Side-chain replacements in a nanobody against a chalcone isomerase-like protein

The target is a chalcone isomerase-like protein from Ferrimonas, or possibly one domain of it. Its site brings together helices, strands and loops, mixing aromatic and aliphatic side chains with charged ones.

Target sequence: MVSSTLVALSLVLSQASPLAALQPVGETRLKVLWFEVYNARLYSHNGDYNGIQAPLALELEYLRDIDADDLVEKTREEWQRLGLYRADQSEPWLNRLSTLWPDVEKGDRLTLKLEPDHSAFYFNDQPLGRVDGGGFGLSFVAIWLHPEARYPKLRSQLIGD

The binder is a nanobody of 119 residues, with this starting sequence: QVQLVESGGGMVQPGGSLRLSCAASGFTFSNYEMSWVRRAPGKGPEWVSYINKDGSQKLYADSVKGRFTISRDNAKNTLYLQMNSLKPEDTALYYCARIEIFLVPSVYWGQGTQVTVSS

Predicted starting complex, target first:
Amino acid sequence: MVSSTLVALSLVLSQASPLAALQPVGETRLKVLWFEVYNARLYSHNGDYNGIQAPLALELEYLRDIDADDLVEKTREEWQRLGLYRADQSEPWLNRLSTLWPDVEKGDRLTLKLEPDHSAFYFNDQPLGRVDGGGFGLSFVAIWLHPEARYPKLRSQLIGD
Amino acid sequence: QVQLVESGGGMVQPGGSLRLSCAASGFTFSNYEMSWVRRAPGKGPEWVSYINKDGSQKLYADSVKGRFTISRDNAKNTLYLQMNSLKPEDTALYYCARIEIFLVPSVYWGQGTQVTVSS
């Protein structure tokens, strides 16, 4: 039982690396006052940023522990601030996230990979789950990449400027 | 709109005590971790203390550990800092802060309350 489980996870990781077909665009470390929050890295098909469009991948490597509920609530708040929130669309997405996301600990990596027809989350390179449809991923990465994103310097570094 | 209003500062002699309060409004206080931050004359902001949502975890800067105690009353939407054994180097403008460091951090402060420790 344990050996079969380990083999299956290893095969998934070796066959479906979330970043295997992508090139790095930019990276940054988010610091707020005296806190280092995460390292962030953006990937695209060719290493260039051409706007919020698939394929893209965003990897967050957390430098501190965070509860999953806080991540979900912050997602709602940022979508509202950016004018992307619509209850009939956004609340089902937020409910999905609350079932997908574990609490993160220092050192954990959470990766979102955007495809044209869905988005997939990875936790420490292991598949975590997906959100079908093309709209979720675009709205989610907009939190960092929208022209009015909360931290313009972080956005600039992520998009390779 | 997030509002944080600090009070309780004043002038005190070395070795004295003060209790700072921070009244929070415009958000659900019990859902947020809180911090105290201070700014001494001519210096940048220095983290003083942190408390989690239910008050079960508290952290302190080395310079205040054992002398300062952070607490919160979620029913009254109020954050506190008990400062004992005050020293001249504790002289600063003290801020109540809501610092969120998740997906995209947010930082909110009040106007601060002045603490002056001198002979």

Numbering runs sequentially along each chain and follows no antibody scheme. Most contacts come from the nanobody's third binding loop, CDR3, where all the replacements fall. Each round alters the template, meaning the best design so far, and is compared with it. All structures and outcomes here are computed, and only experiments could confirm them.

Round 1. With glutamine in place of the binder's Val104, the predicted effect is negative. Valine rests against the target's Ile143, Trp144, Arg150 and Tyr151. Glutamine is longer and more polar, but the variant cannot be placed reliably on the target, so the cause stays open. The starting design remains the template.

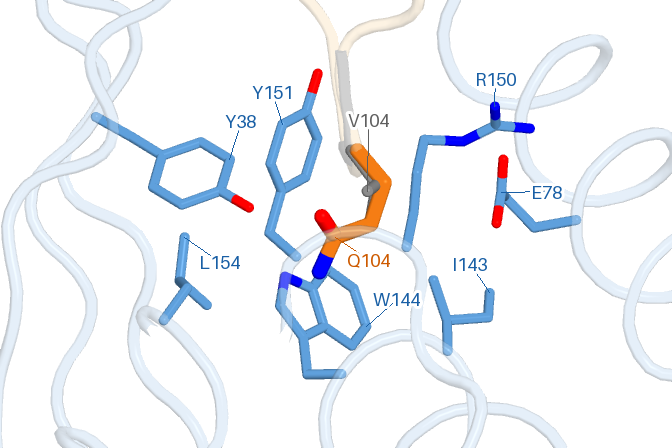
Glutamine in place of Val104 near target Ile143, Trp144 and Arg150, with the old side chain gray, the new one orange and target residues blue. The close-ups each come from a single predicted structure, whose polar contacts are dashed; only those that persist from model to model count as bonds in the text.

Round 2. Leucine in place of Ile99 and phenylalanine in place of Leu103 give a design that is inferior by the score. In the template, Ile99 touches target Trp34 and Phe35. Leu103 lies among target Leu71, Lys74, Thr75 and Trp144, while its backbone hydrogen-bonds to Tyr38 and Trp144. The variant's position is uncertain, and this pair alone cannot show which change is responsible.

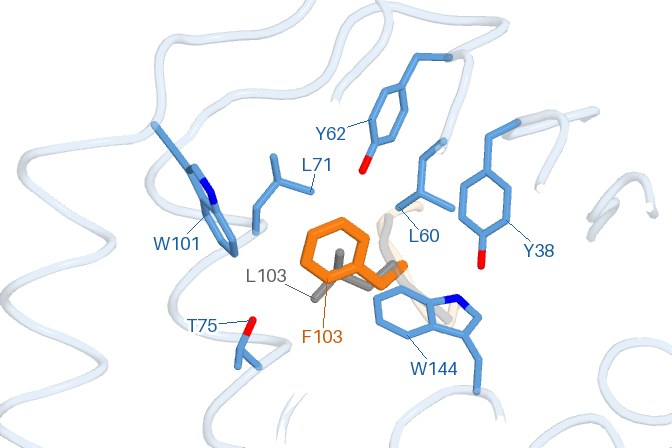
Phenylalanine in place of Leu103, with target Tyr38, Leu71, Thr75 and Trp144.

Round 3. With tyrosine in place of Ile99 and leucine in place of Ile101, the predicted effect is roughly neutral. Tyr99 keeps target Phe35 and trades Trp34 for Leu33. Leu101 keeps target Phe35 and Arg64, trades Val37 for Val32, and adds a backbone hydrogen bond to Arg64. The binder's Glu33 also forms a salt bridge with target Arg64, and its Trp47 and Tyr50 reach target Phe35. These added contacts bring no net advantage, and the template stays.

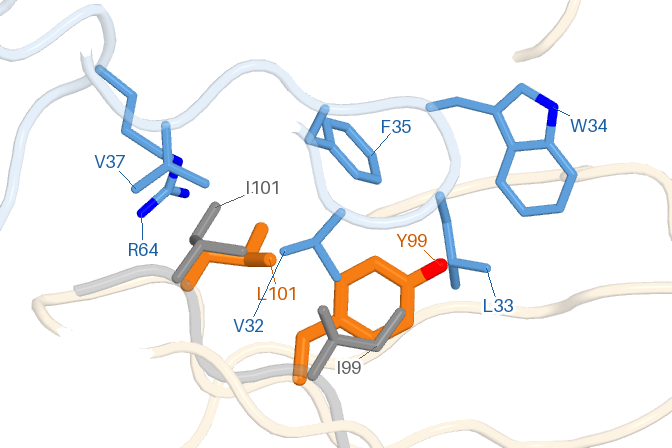
Tyrosine in place of Ile99 and leucine in place of Ile101, beside target Leu33, Phe35 and Arg64.

Round 4. Phenylalanine in place of Ile99, together with isoleucine in place of Leu103, has a negative predicted effect. The first puts a ring where isoleucine meets target Trp34 and Phe35. The second moves a branch point nearer the backbone, changing the shape offered to target Leu71 and Trp144. Either might disturb the fit, but there is no dependable model to inspect.

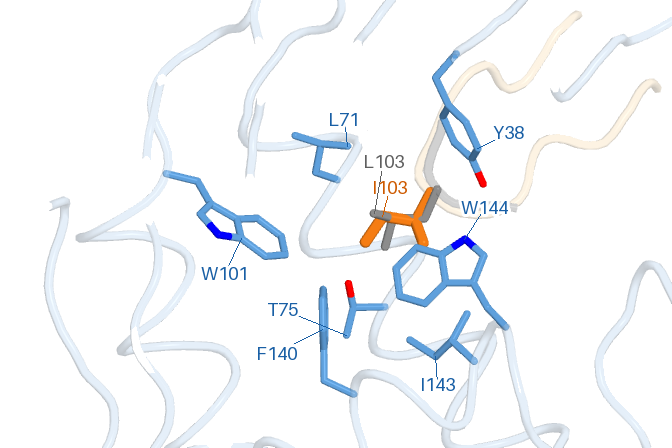
Isoleucine in place of Leu103, with target Leu71, Thr75 and Trp144.

Round 5. On its own, phenylalanine in place of Leu103 is inferior by the score. Leucine's contacts with the target helices give way to an uncertain arrangement, so this change could be enough to account for round 2. A reasonable inference is that the space by target Leu71, Thr75 and Trp144 suits leucine better than a broad, rigid ring.

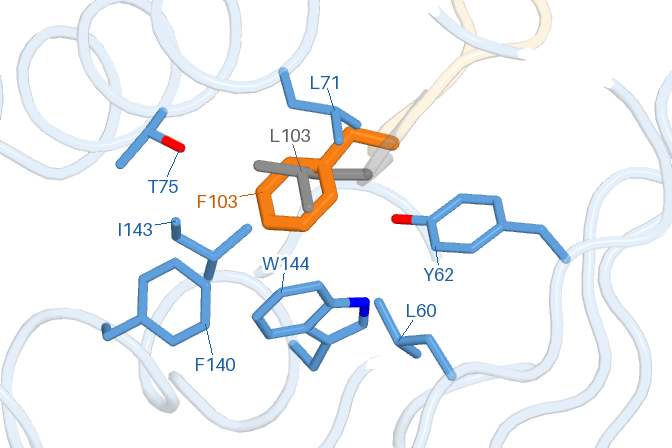
Phenylalanine in place of Leu103, among target Tyr62, Leu71, Phe140 and Trp144.

Round 6. For methionine in place of Phe102, the predicted effect is negative. The phenyl ring lies against target Ile66, Asp70 and Lys74, a reminder that charged residues also offer carbon atoms for packing. Methionine's contacts cannot be assigned with confidence. Its flexible chain may be a poor substitute for a flat ring on this surface.

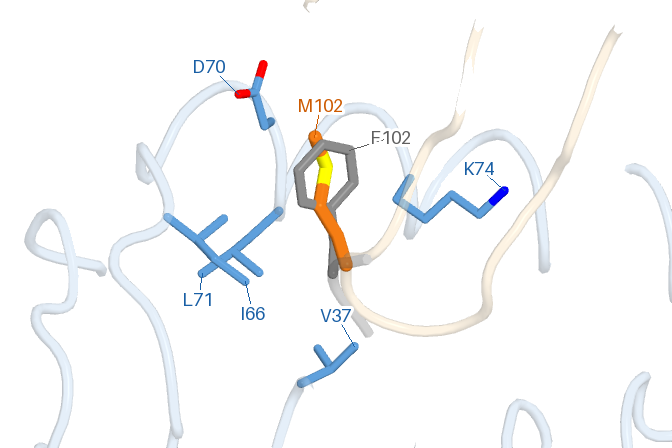
Methionine in place of Phe102, beside target Ile66, Asp70 and Lys74.

Round 7. A design with phenylalanine in place of both Leu103 and Pro105 is inferior by the score. Proline nestles among target Leu30, Val32, Val37 and Tyr151, with a backbone hydrogen bond to Tyr151. No trustworthy complex emerges for the variant. Since Phe103 is already unfavorable alone, this says little about position 105.

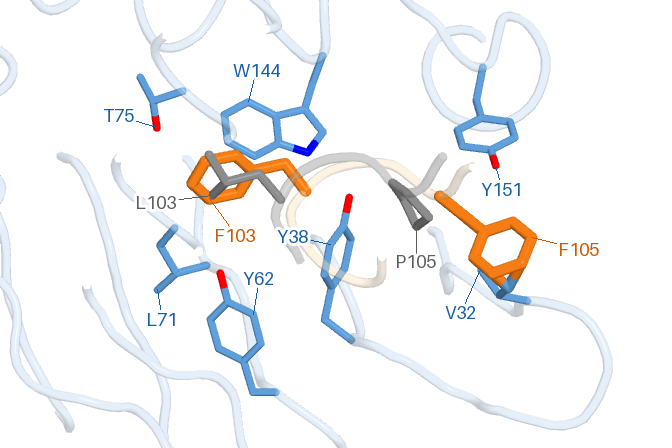
Phenylalanine in place of Leu103 and Pro105, with target Val32, Leu71, Trp144 and Tyr151.

Round 8. Phenylalanine in place of Pro105 comes with threonine in place of Ser106, and the predicted effect is negative. Serine hydrogen-bonds to target Lys74 and Arg150. Threonine keeps a hydroxyl but adds a methyl group, while removing proline frees the neighboring backbone. The new contacts are unresolved, and the two effects cannot be separated.

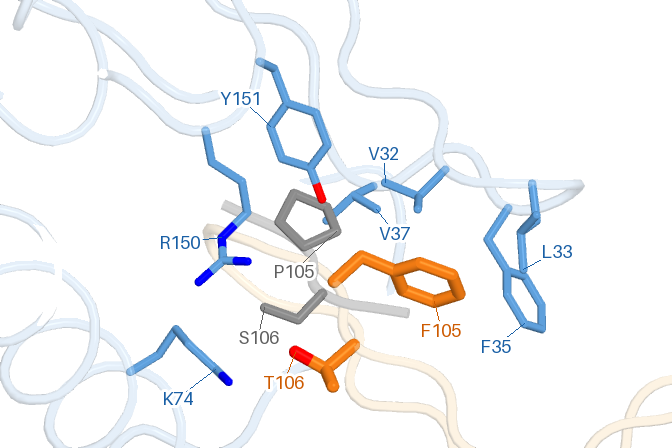
Phenylalanine in place of Pro105 and threonine in place of Ser106, near target Val32, Lys74, Arg150 and Tyr151.

Round 9. Tryptophan in place of Pro105 is inferior by the score. Proline fits compactly between the target's strand residues and Tyr151, whereas the variant finds no well-defined position. Tryptophan may be too bulky, or the loop may depend on proline's restricted backbone. Both readings also fit the phenylalanine variants.

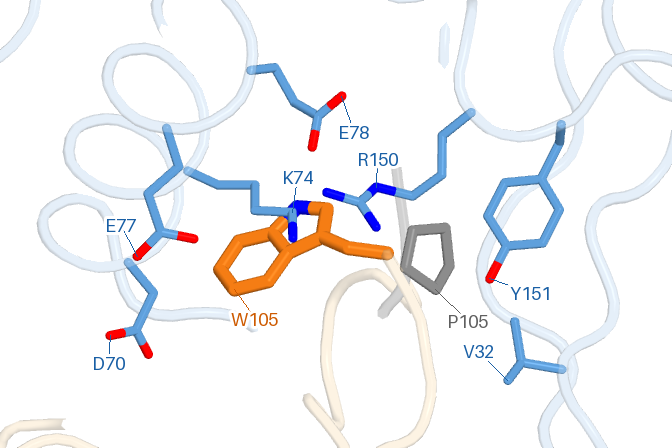
Tryptophan in place of Pro105, overlaid on the template's pose near target Val32, Arg150 and Tyr151.

Round 10. With tyrosine in place of Val104 and leucine in place of Ser106, the predicted effect is negative. Tyrosine adds bulk where valine meets target Ile143 and Trp144, and leucine has no hydroxyl to offer target Lys74 or Arg150. Either could be costly, but the modelled complex is too uncertain to tell. The template is still the starting design.

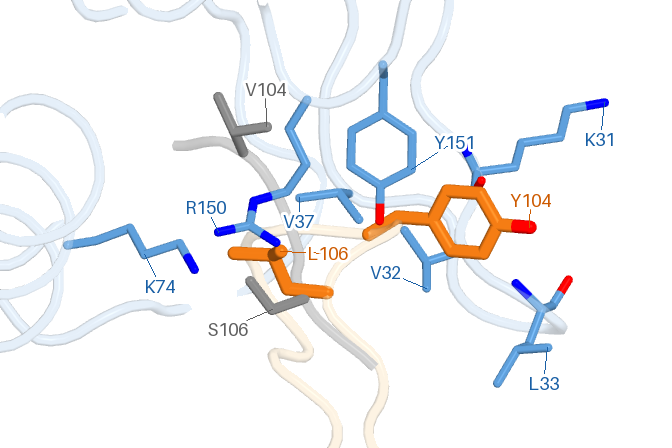
Tyrosine in place of Val104 and leucine in place of Ser106, overlaid on the template's pose near target Lys74, Arg150 and Tyr151.

Round 11. Leucine in place of Ile101 and tyrosine in place of Phe102 give a design that is superior by the score. Leu101 retains target Phe35, Val37 and Arg64 and adds Val32. Tyr102 keeps a ring against target Ile66, Asp70 and Lys74, while the binder's Ile99 loses touch with target Trp34. These conservative changes may refine the loop's fit, though neither can be credited alone. Both enter the template.

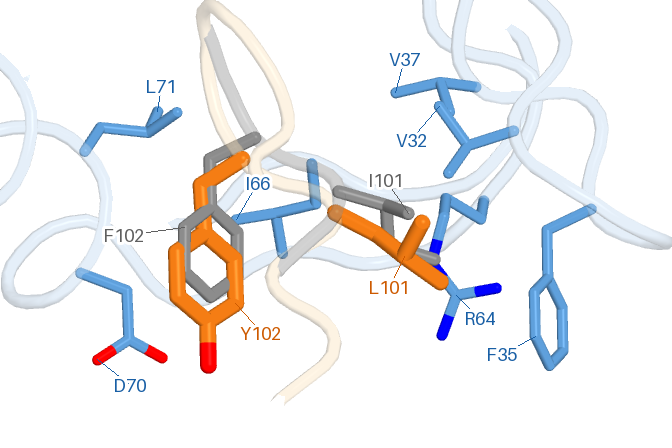
Leucine in place of Ile101 and tyrosine in place of Phe102, with target Val32, Phe35, Arg64 and Asp70.

Round 12. On this template, glutamine in place of Val104 has a positive predicted effect. Glutamine keeps target Ile143, Trp144 and Arg150 and exchanges Tyr151 for Glu78. It hydrogen-bonds to the backbone of target Ile143, which valine's side chain cannot do, and its own backbone bonds to Lys74. Target Leu71 now touches the binder's Tyr102 instead of Leu103, whose backbone gains a bond to target Tyr62. The contrast with round 1 suggests that glutamine's value depends on the residues at 101 and 102. Gln104 is carried forward.

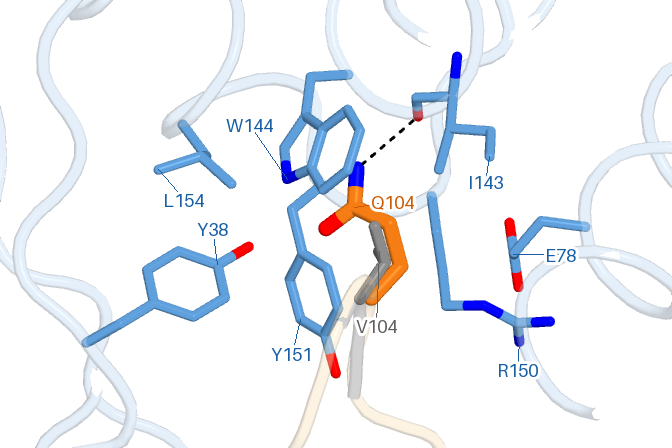
Glutamine in place of Val104, beside target Glu78, Ile143, Trp144 and Arg150.

Round 13. Asparagine in place of Leu101, paired with phenylalanine in place of Tyr102, is far inferior by the score. Leucine contacts target Val32, Phe35, Val37 and Arg64, and tyrosine contacts Ile66, Asp70, Leu71 and Lys74. The variant has no reliable placement. A polar amide on leucine's largely hydrophobic patch is a plausible cause, but losing the tyrosine hydroxyl may also contribute.

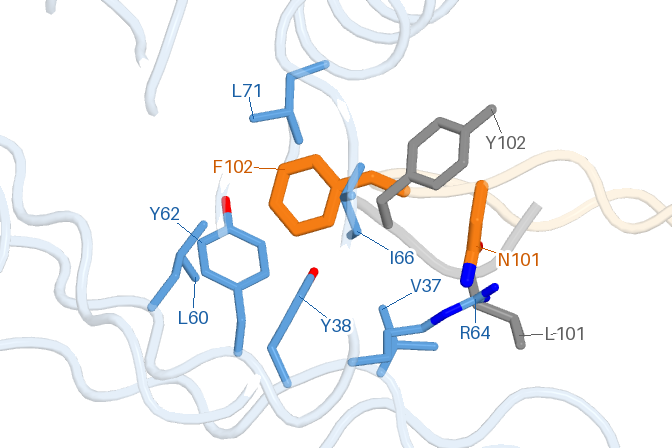
Asparagine in place of Leu101 and phenylalanine in place of Tyr102, near target Val37, Arg64, Ile66 and Leu71.

Round 14. For leucine in place of Ile99, the predicted effect is strongly positive. Both isomers touch target Phe35, so the direct contact does not explain the gain. Elsewhere, binder Glu33 forms a salt bridge with target Arg64 and binder Tyr50 meets Phe35, while Leu101 and Tyr102 release target Val37 and Leu71, respectively. The altered branching may let the nanobody settle differently, although both new contacts also appear in round 3 without benefit. Leu99 joins the template.

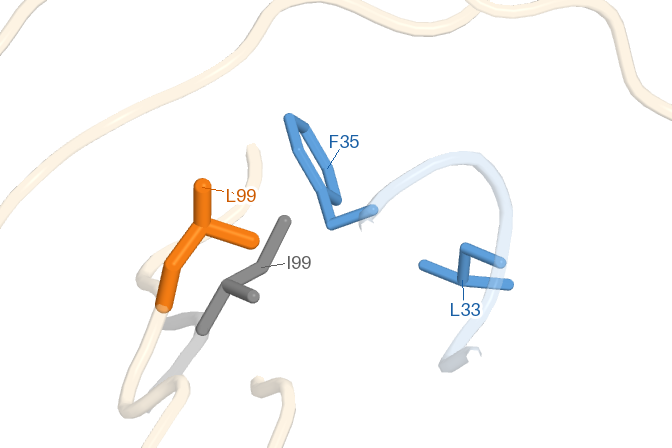
Leucine in place of Ile99, with target Leu33 and Phe35.

Round 15. Tryptophan in place of Leu103 has a strongly negative predicted effect. Leucine lies against target Lys74, Thr75, Ile143 and Trp144. The indole reaches further, to target Leu60, Tyr62, Trp101 and Phe140, and hydrogen-bonds to Thr75 and the backbone of Leu71. Its neighbors in the loop gain contacts too. However, the backbone bond to target Tyr62 disappears, along with both hydrogen bonds of binder Gln104 and the salt bridge from binder Lys53 to target Asp67. Accommodating the large ring appears to cost more than it returns.

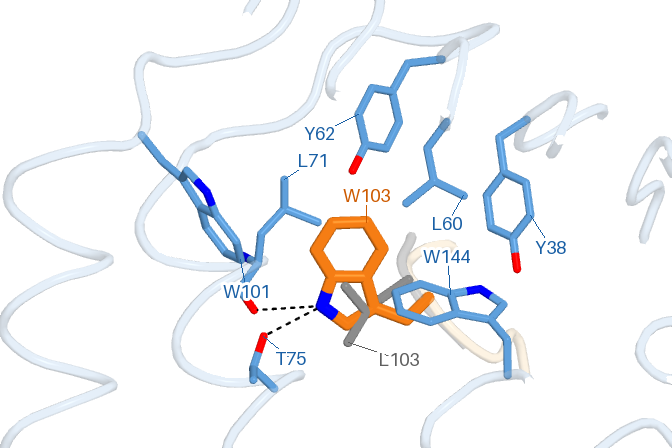
Tryptophan in place of Leu103, among target Leu60, Tyr62, Thr75 and Trp101.

Round 16. With phenylalanine in place of Leu103, the design is far inferior by the score. The ring gains target Leu60, Leu71, Trp101 and Phe140, but gives up Ile143 and the backbone bond to Tyr62. As with tryptophan, a larger side chain may pull the backbone out of position. The template keeps Leu103.

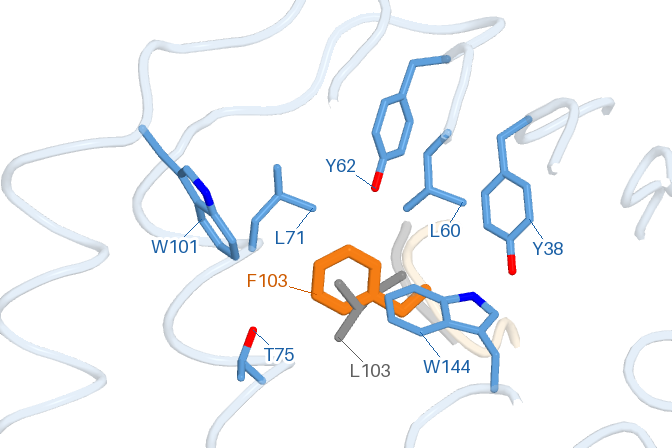
Phenylalanine in place of Leu103, with target Leu60, Tyr62, Leu71 and Trp101.

The best design overall is that of round 14, which carries Leu99, Leu101, Tyr102 and Gln104. It is far superior to the start by the score, and its interface is predicted with confidence.

Final sequence: QVQLVESGGGMVQPGGSLRLSCAASGFTFSNYEMSWVRRAPGKGPEWVSYINKDGSQKLYADSVKGRFTISRDNAKNTLYLQMNSLKPEDTALYYCARLELYLQPSVYWGQGTQVTVSS

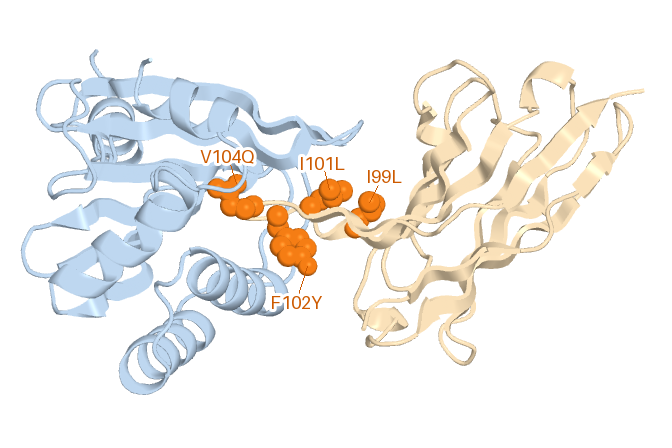
The whole final complex, with the target pale blue, the binder pale orange and side chains that differ from the start as orange spheres.

The predictions favor an interface carried by CDR3. They prefer leucine at binder positions 99 and 101, against target Phe35, and an aromatic ring at 102, along target Ile66, Asp70 and Lys74. Leucine is preferred at 103, with its backbone bonded to target Tyr38 and Tyr62. Glutamine at 104 reaches the backbone of target Ile143 and is favored once Leu101 and Tyr102 are present, while proline suits the hydrophobic patch facing 105. Around this loop, framework residues cover target Leu33 and Trp34, and the binder's Glu33, Lys53 and Glu100 meet opposite charges.

The predictions argue against aromatic bulk at 103 or 105 and methionine at 102. Less certainly, because they appear only in pairs, they disfavor asparagine at 101, tyrosine at 104 and residues larger than serine at 106. Overall, they favor side chains that fit while preserving the loop's hydrogen bonds over larger ones that simply touch more of the target.